Editing a nanobody against ribosome-binding factor A

The target is ribosome-binding factor A from Thiobacillus denitrificans, a bacterial protein that helps the small ribosomal subunit mature.

Target sequence: MPKDFPRARRVADQIQRELPELIRQEVKDPRVGMLTITEVEVNRDMEFAKVYFTTMGGEAEHAACLQGLQRASGFLRSQLSHRMQLRVVPKLTFVYDRSVEHGMALSRLIETAVAEDAKHPKDE

Starting nanobody (VHH): QVQLQESGGGLVQAGGSLRLSCAASGSIANADLATWYRQAPGKQREWVATMTKDGDTIYASSVEGRFTLSRDNAKNTVYLQMNSLKPEDTAVYYCNLYIGEIDYWGQGTQVTVSS

This is the structural model for those sequences.
């Protein structure tokens, strides 16, 4: 679906590059600890950016980080506009990356056979 | 501007269920976060569950598997279904909605779980 929108893709990539440093330097909310931005999706009209993140800790720390990030989102949007020289930056919605939680299946893949193999002929 | 009213609390025996409602006087369709907290007497407020605008949910480990957070945008209401209740769930439960960069809070509803 979103693959047909090159401008939105470029904005998403740039947000993913710029946002971690911006958060580290400018967000002072103690609920926001060390985090990784794993993916950014921007819709076709560039109205919204969904920002996936992971952080250390349990569910309480994940929720606290989400609470802090979402409350900083207007500030971060303004700073991104400045850094990226864009008049309109999508509204940021933060989402905890659930693939880490579903990566308990990764633990099961390790238990299962790793027979899989072979060089993954392509890992796309 | 938006007012929230929690309801559905009460006295219930351990193992029982309650559904809390958080009714808003205005639209919740644009709420970025919907969160339940609880506070037992003499303790600090504890986070219980949060739902994002897209419907993703996160639960405190003490309630995961027992509580389910949901919302009905047409009725402007957020729900917390609480199953398998334990005495340690006894608390005043508060609804918080973060809408338009403003936090709205309800007055709380008492849940008491007896053994």
């Amino acid at each position: 679906m979103p693959k047909d929108f090159p401008r939105a893709r470029r904005v998403a990539d740039q947000i993913q590059r710029e946002l971690p440093e911006l958060i580290r330097q400018e967000v002072k909310d103690p609920r926001v600890g060390m985090l990784t931005i794993t993916e950014v999706e921007v819709n076709r009209d560039m109205e919204f950016a969904k920002v996936y993140f992971t952080t250390m800790g349990g569910e309480a720390e994940h929720a606290a980080c989400l609470q802090g990030l979402q409350r900083a989102s207007g500030f971060l949007r303004s700073q991104l506009s400045h850094r990226m020289q864009l008049r309109v930056v999508p509204k940021l919605t933060f989402v905890y990356d659930r693939s880490v939680e579903h990566g308990m299946a990764l633990s099961r893949l390790i238990e299962t056979a790793v027979a899989e193999d072979a060089k993954h002929p392509k890992d796309e | 501007q938006v007012q929230l009213q929690e309801s559905g609390g009460g006295l219930v025996q351990a193992g029982g269920s309650l559904r809390l409602s958080c009714a808003a006087s205005g639209s919740i369709a644009n709420a970025d976060l919907a969160t339940w907290y609880r506070q037992a007497p003499g303790k600090q407020r504890e986070w219980v569950a949060t739902m994002t605008k897209d419907g993703d949910t996160i639960y405190a480990s003490s309630v995961e598997g027992r509580f389910t957070l949901s919302r009905d945008n047409a009725k402007n209401t957020v729900y917390l279904q609480m199953n398998s209740l334990k005495p340690e769930d006894t608390a005043v439960y508060y609804c918080n909605l973060y809408i338009g960069e403003i936090d709205y809070w309800g007055q709380g509803t008492q849940v008491t779980v007896s053994s």

The site combines a helical stretch of the target, including E59, A63, L66, Q67, Q70 and R71, with strand residues K50, K91 and T93 to V95. Numbering is sequential along each chain, with no antibody scheme. Nothing here is measured in a lab: both the structures and the effects of the edits are computed. Each variant is built on, and compared with, the best design so far, called the baseline.

1. Predicted binding improves after K53R, in CDR2. The lysine sits near a like charge, target K91, and so does the arginine, while binder Y98 loses its packing on target Q70. These contacts don't explain the gain, but K53R joins the baseline.

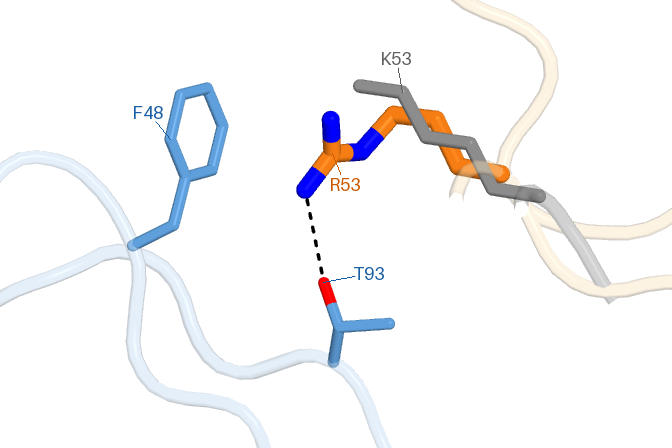
K53R near target F48 and T93, with the old side chain gray, the new one orange and target residues blue. In every panel, a dashed line is a polar contact in that particular model; some don't hold up in repeat predictions, and the text doesn't count them.

2. If D54Q is applied to CDR2, binding is expected to drop sharply. The aspartate only grazes target K50 and T93 in this baseline, though it forms a salt bridge with K50 in the starting design. With glutamine, no reliable pose emerges. Removing a negative charge beside that lysine may be the problem.

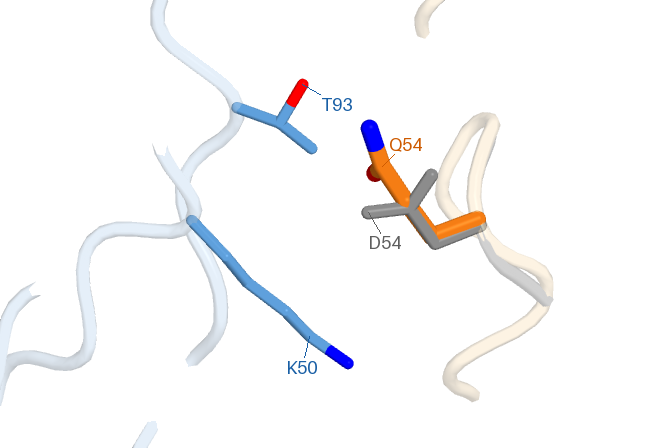
D54Q laid onto the earlier pose, with target K50 and T93.

3. The Y98L variant's predicted affinity increases. In CDR3, the tyrosine packs only against target R71, whereas leucine reaches Q70 too, perhaps fitting the helix better than a ring. Elsewhere, binder S61 gains hydrogen bonds to target E59, and binder N96 to target Q67. Binder W47 leaves target A60, binder T50 releases Q67, and binder E64 no longer sits near the like-charged E59. Y98L is carried forward.

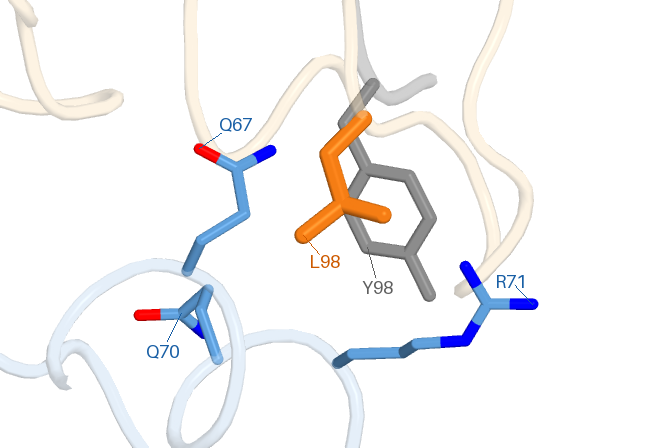
Y98L with target Q67, Q70 and R71.

4. As a result of L33Y, much of the predicted affinity is lost. This CDR1 leucine nestles against target L66, Q67 and Q70, and the tyrosine variant cannot be placed with confidence. A larger, rigid ring probably lacks room there.

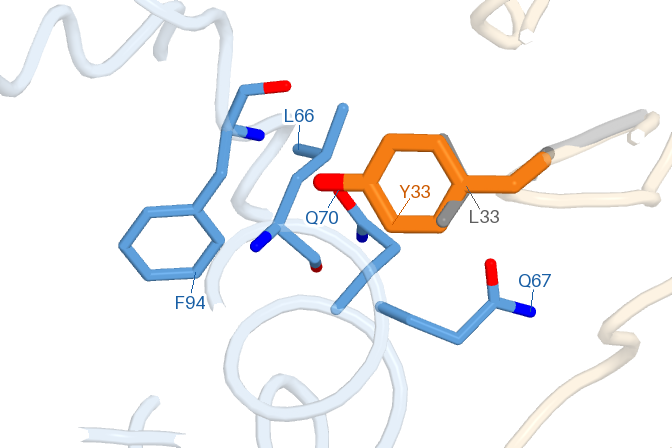
L33Y laid onto the earlier pose, with target L66, Q67, Q70 and F94.

5. Introduced into CDR2, T52I improves the computed affinity. Threonine just brushes target F94, while isoleucine packs against V95. A bigger, nonpolar side chain plausibly suits this hydrophobic part of the strand. The baseline now carries T52I/K53R/Y98L.

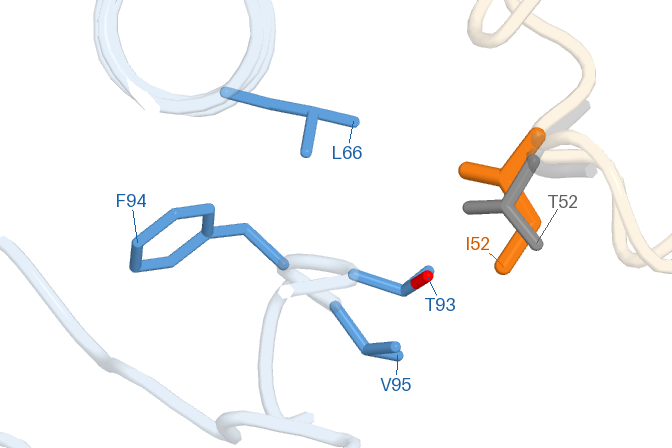
T52I with target L66, T93, F94 and V95.

6. Modelled binding deteriorates badly after L98F. Phenylalanine keeps leucine's contact with target R71 but gives up Q70. Hydrogen bonds from binder S61, N96 and E101 to target E59, Q67 and the G74 backbone also go. Binder W47, T50 and I52 pick up target A60, Q67 and L66, respectively, apparently too little to compensate.

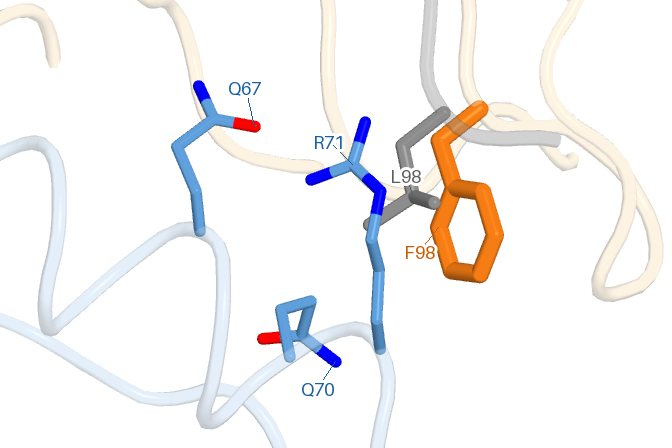
L98F with target Q67, Q70 and R71.

7. If L33Y is applied again, now with T52I present, predicted binding falls steeply. Leucine's packing on target L66, Q67 and Q70 once more gives way to an uncertain pose, consistent with a tight space against the helix.

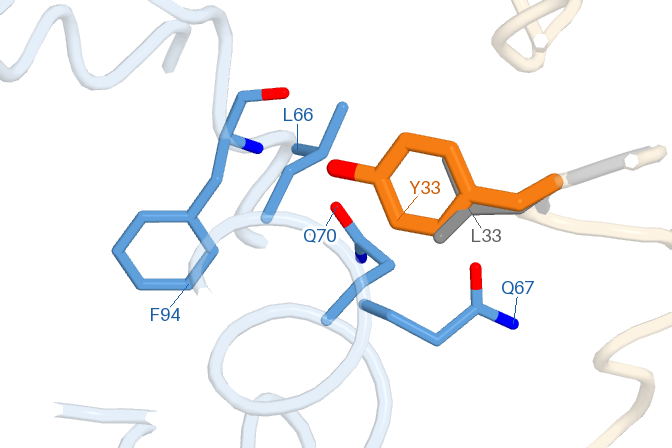
L33Y laid onto the earlier pose, alongside target L66, Q67, Q70 and F94.

8. The L98E variant's expected affinity decreases greatly. Leucine lies against target Q70 and R71, and glutamate yields no dependable pose. Although an acid could in principle pair with R71, this position seems to need nonpolar packing along those side chains.

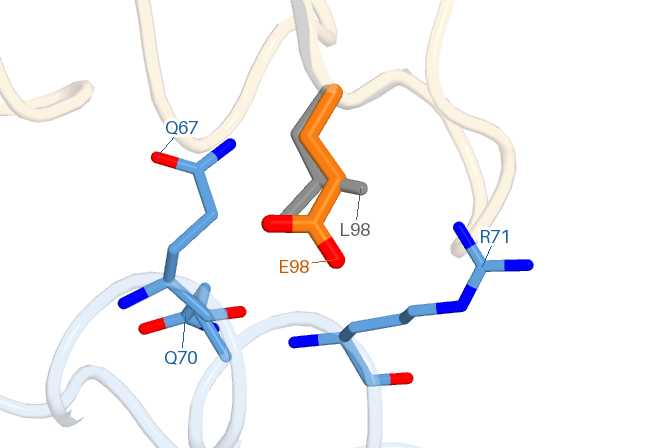
L98E laid onto the earlier pose, with target Q67, Q70 and R71.

9. With T57D, in CDR2, predicted affinity is neither gained nor lost. Neither residue touches the target consistently. Binder I52 adds packing on target L66, and binder D54 trades its salt bridge with target K50 for a backbone hydrogen bond, so that particular bridge looks replaceable. The baseline stays as it is.

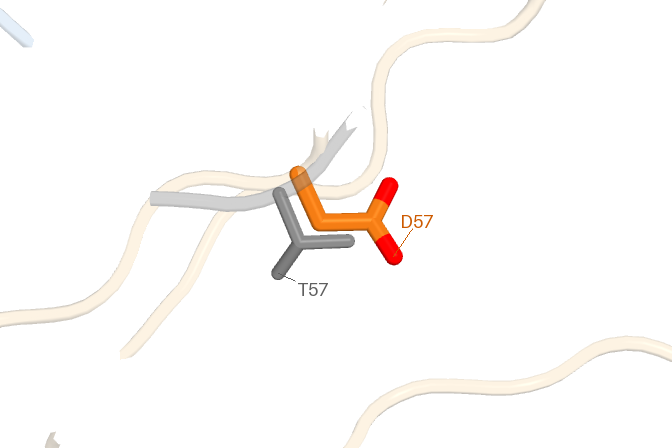
T57D, with no target residue close enough to draw.

10. Introduced into CDR1, D32I severely compromises the computed affinity. Both residues pack on target Q70, but only aspartate forms a salt bridge with target K91, making the lost charge pair the likely cause. Binder E101 also shifts its hydrogen bonding from target G74 to R71.

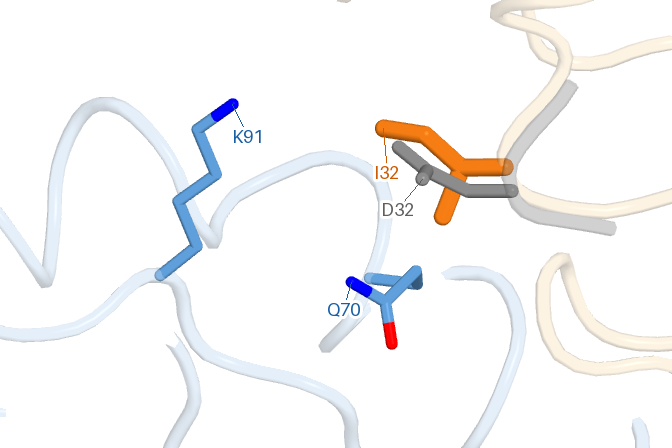
D32I with target Q70 and K91.

11. Predicted binding deteriorates after I52Q. Glutamine gives up isoleucine's packing on target V95, touching L66 and hydrogen bonding to the F94 backbone instead, while binder E101 gains a hydrogen bond to target S73. The new polar contacts seem a poor exchange for a hydrophobic fit.

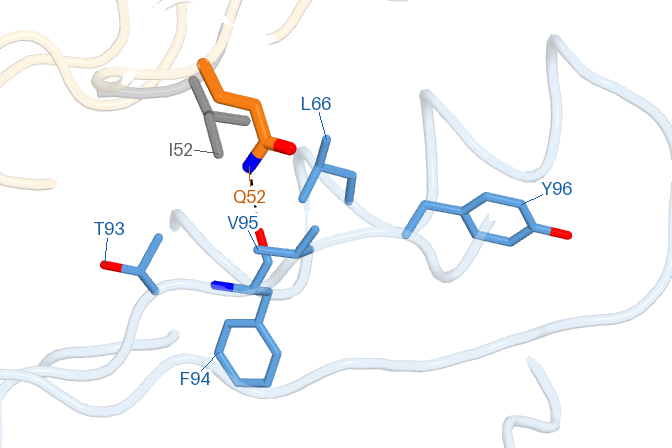
I52Q with target L66, T93, F94, V95 and Y96.

12. If I58Y is applied to CDR2, binding is expected to stay flat. Isoleucine only skims target L66 and R98. Tyrosine packs on both and on target Y96, and hydrogen bonds to the Y96 backbone. The contacts don't show why this brings no benefit, and the edit is not kept.

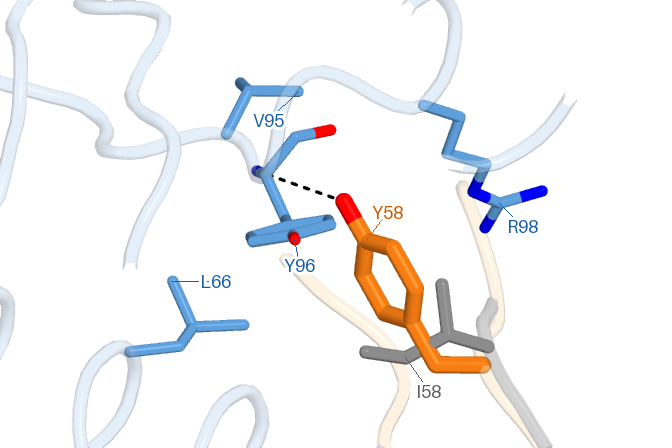
I58Y with target L66, V95, Y96 and R98.

13. Predicted affinity decreases sharply in the L98Y variant, which restores the original residue. Like phenylalanine, tyrosine holds target R71 but loses Q70. Binder T50 regains its hydrogen bond to target Q67, but binder L33 leaves target L66, and binder N96 and E101 lose their bonds to Q67 and G74. A ring here seems to unsettle the wider interface.

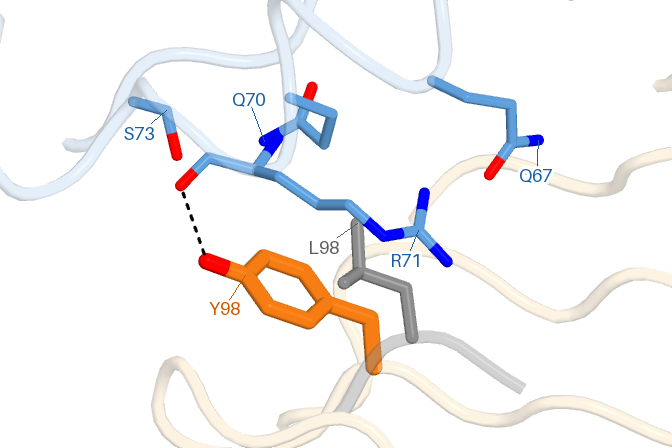
L98Y with target Q67, Q70, R71 and S73.

14. As a result of Y59N, in CDR2, modelled affinity is essentially unchanged. Tyrosine and asparagine each make only glancing contact with target E59, so there is probably little to lose by removing the ring. The baseline stands.

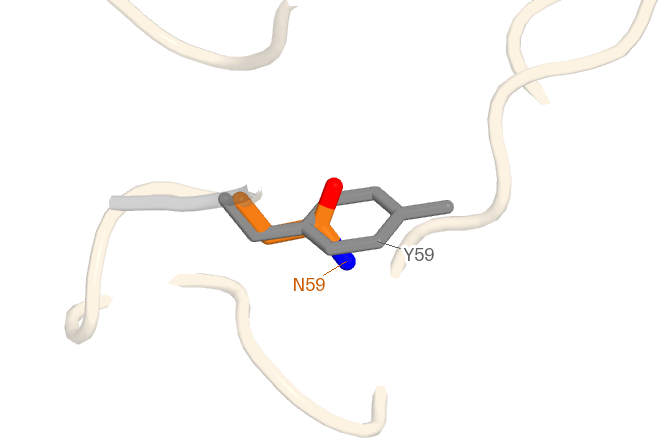
Y59N, with no target residue near enough to draw.

15. Introduced into CDR3, N96Q conserves the predicted affinity. The longer amide still hydrogen bonds to target Q67. Binder E101 and D103 lose their hydrogen bonds to target G74 and Q67 at no evident cost, suggesting neither is essential. The baseline keeps asparagine.

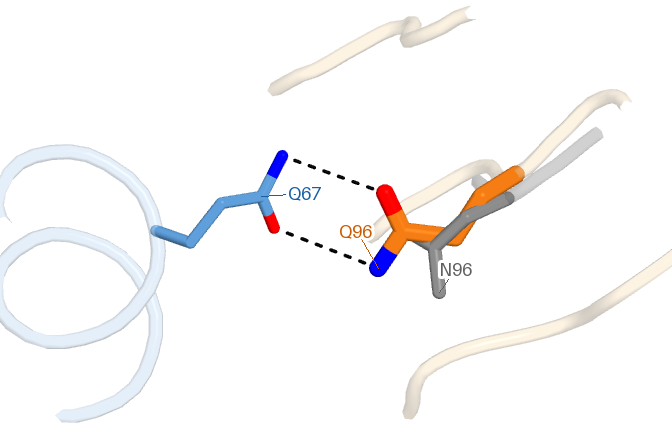
N96Q with target Q67.

16. Computed binding remains comparable after Y59F. With or without its hydroxyl, the ring hardly meets target E59, which again suggests a peripheral position. The edit is not carried forward.

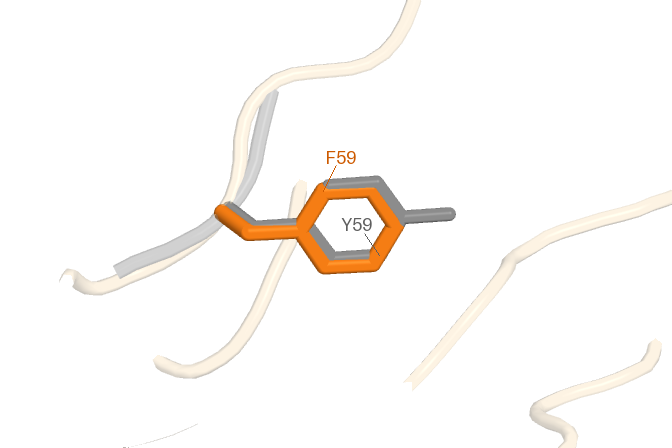
Y59F, with no target residue close enough to be shown.

17. If L98W is applied, binding is predicted to go down a long way. Leucine's packing on target Q70 and R71 is replaced by no trustworthy pose at all. Tryptophan is probably too bulky, in line with the other aromatics here.

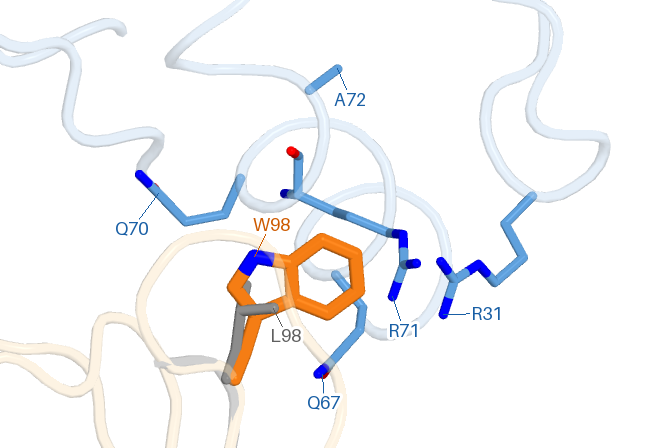
L98W laid onto the earlier pose, with target R31, Q67, Q70, R71 and A72.

The best design overall is T52I/K53R/Y98L, with a confidently modelled interface and much stronger predicted binding than the start.

Final sequence: QVQLQESGGGLVQAGGSLRLSCAASGSIANADLATWYRQAPGKQREWVATMIRDGDTIYASSVEGRFTLSRDNAKNTVYLQMNSLKPEDTAVYYCNLLIGEIDYWGQGTQVTVSS

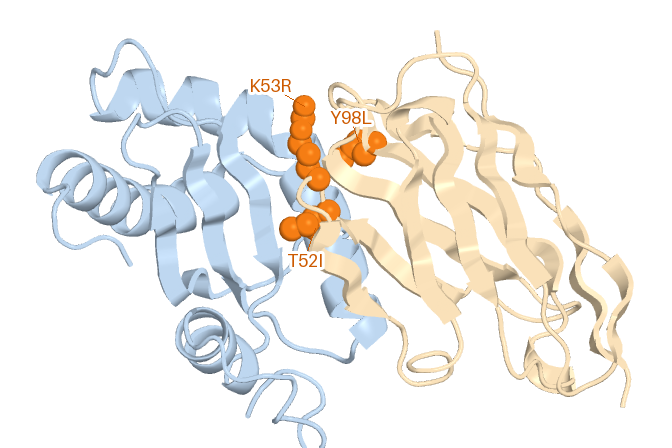
The final complex, target pale blue and binder pale orange, with side chains that differ from the start as orange spheres.

So what does this target want? The predictions favor aliphatic side chains at three binder positions: L33 against target L66, Q67 and Q70, L98 against Q70 and R71, and I52 against V95. They also favor aspartates at binder 32 and 54, facing target K91 and K50, and arginine over lysine at 53, for unclear reasons.

In the final model, binder T35, N96 and D103 hydrogen bond to target Q67, D103 pairs with R71, and framework residues W47 and S61 meet target E59. Of these positions, only 96 is edited, and either amide serves. Binder positions 57, 58 and 59 accept the edits tried without a predicted gain.

The predictions argue against aromatics or glutamate at binder 98, tyrosine at 33, the polar threonine or glutamine at 52, and neutralizing either aspartate. Extra contacts alone, as at 58, are not enough to raise predicted affinity.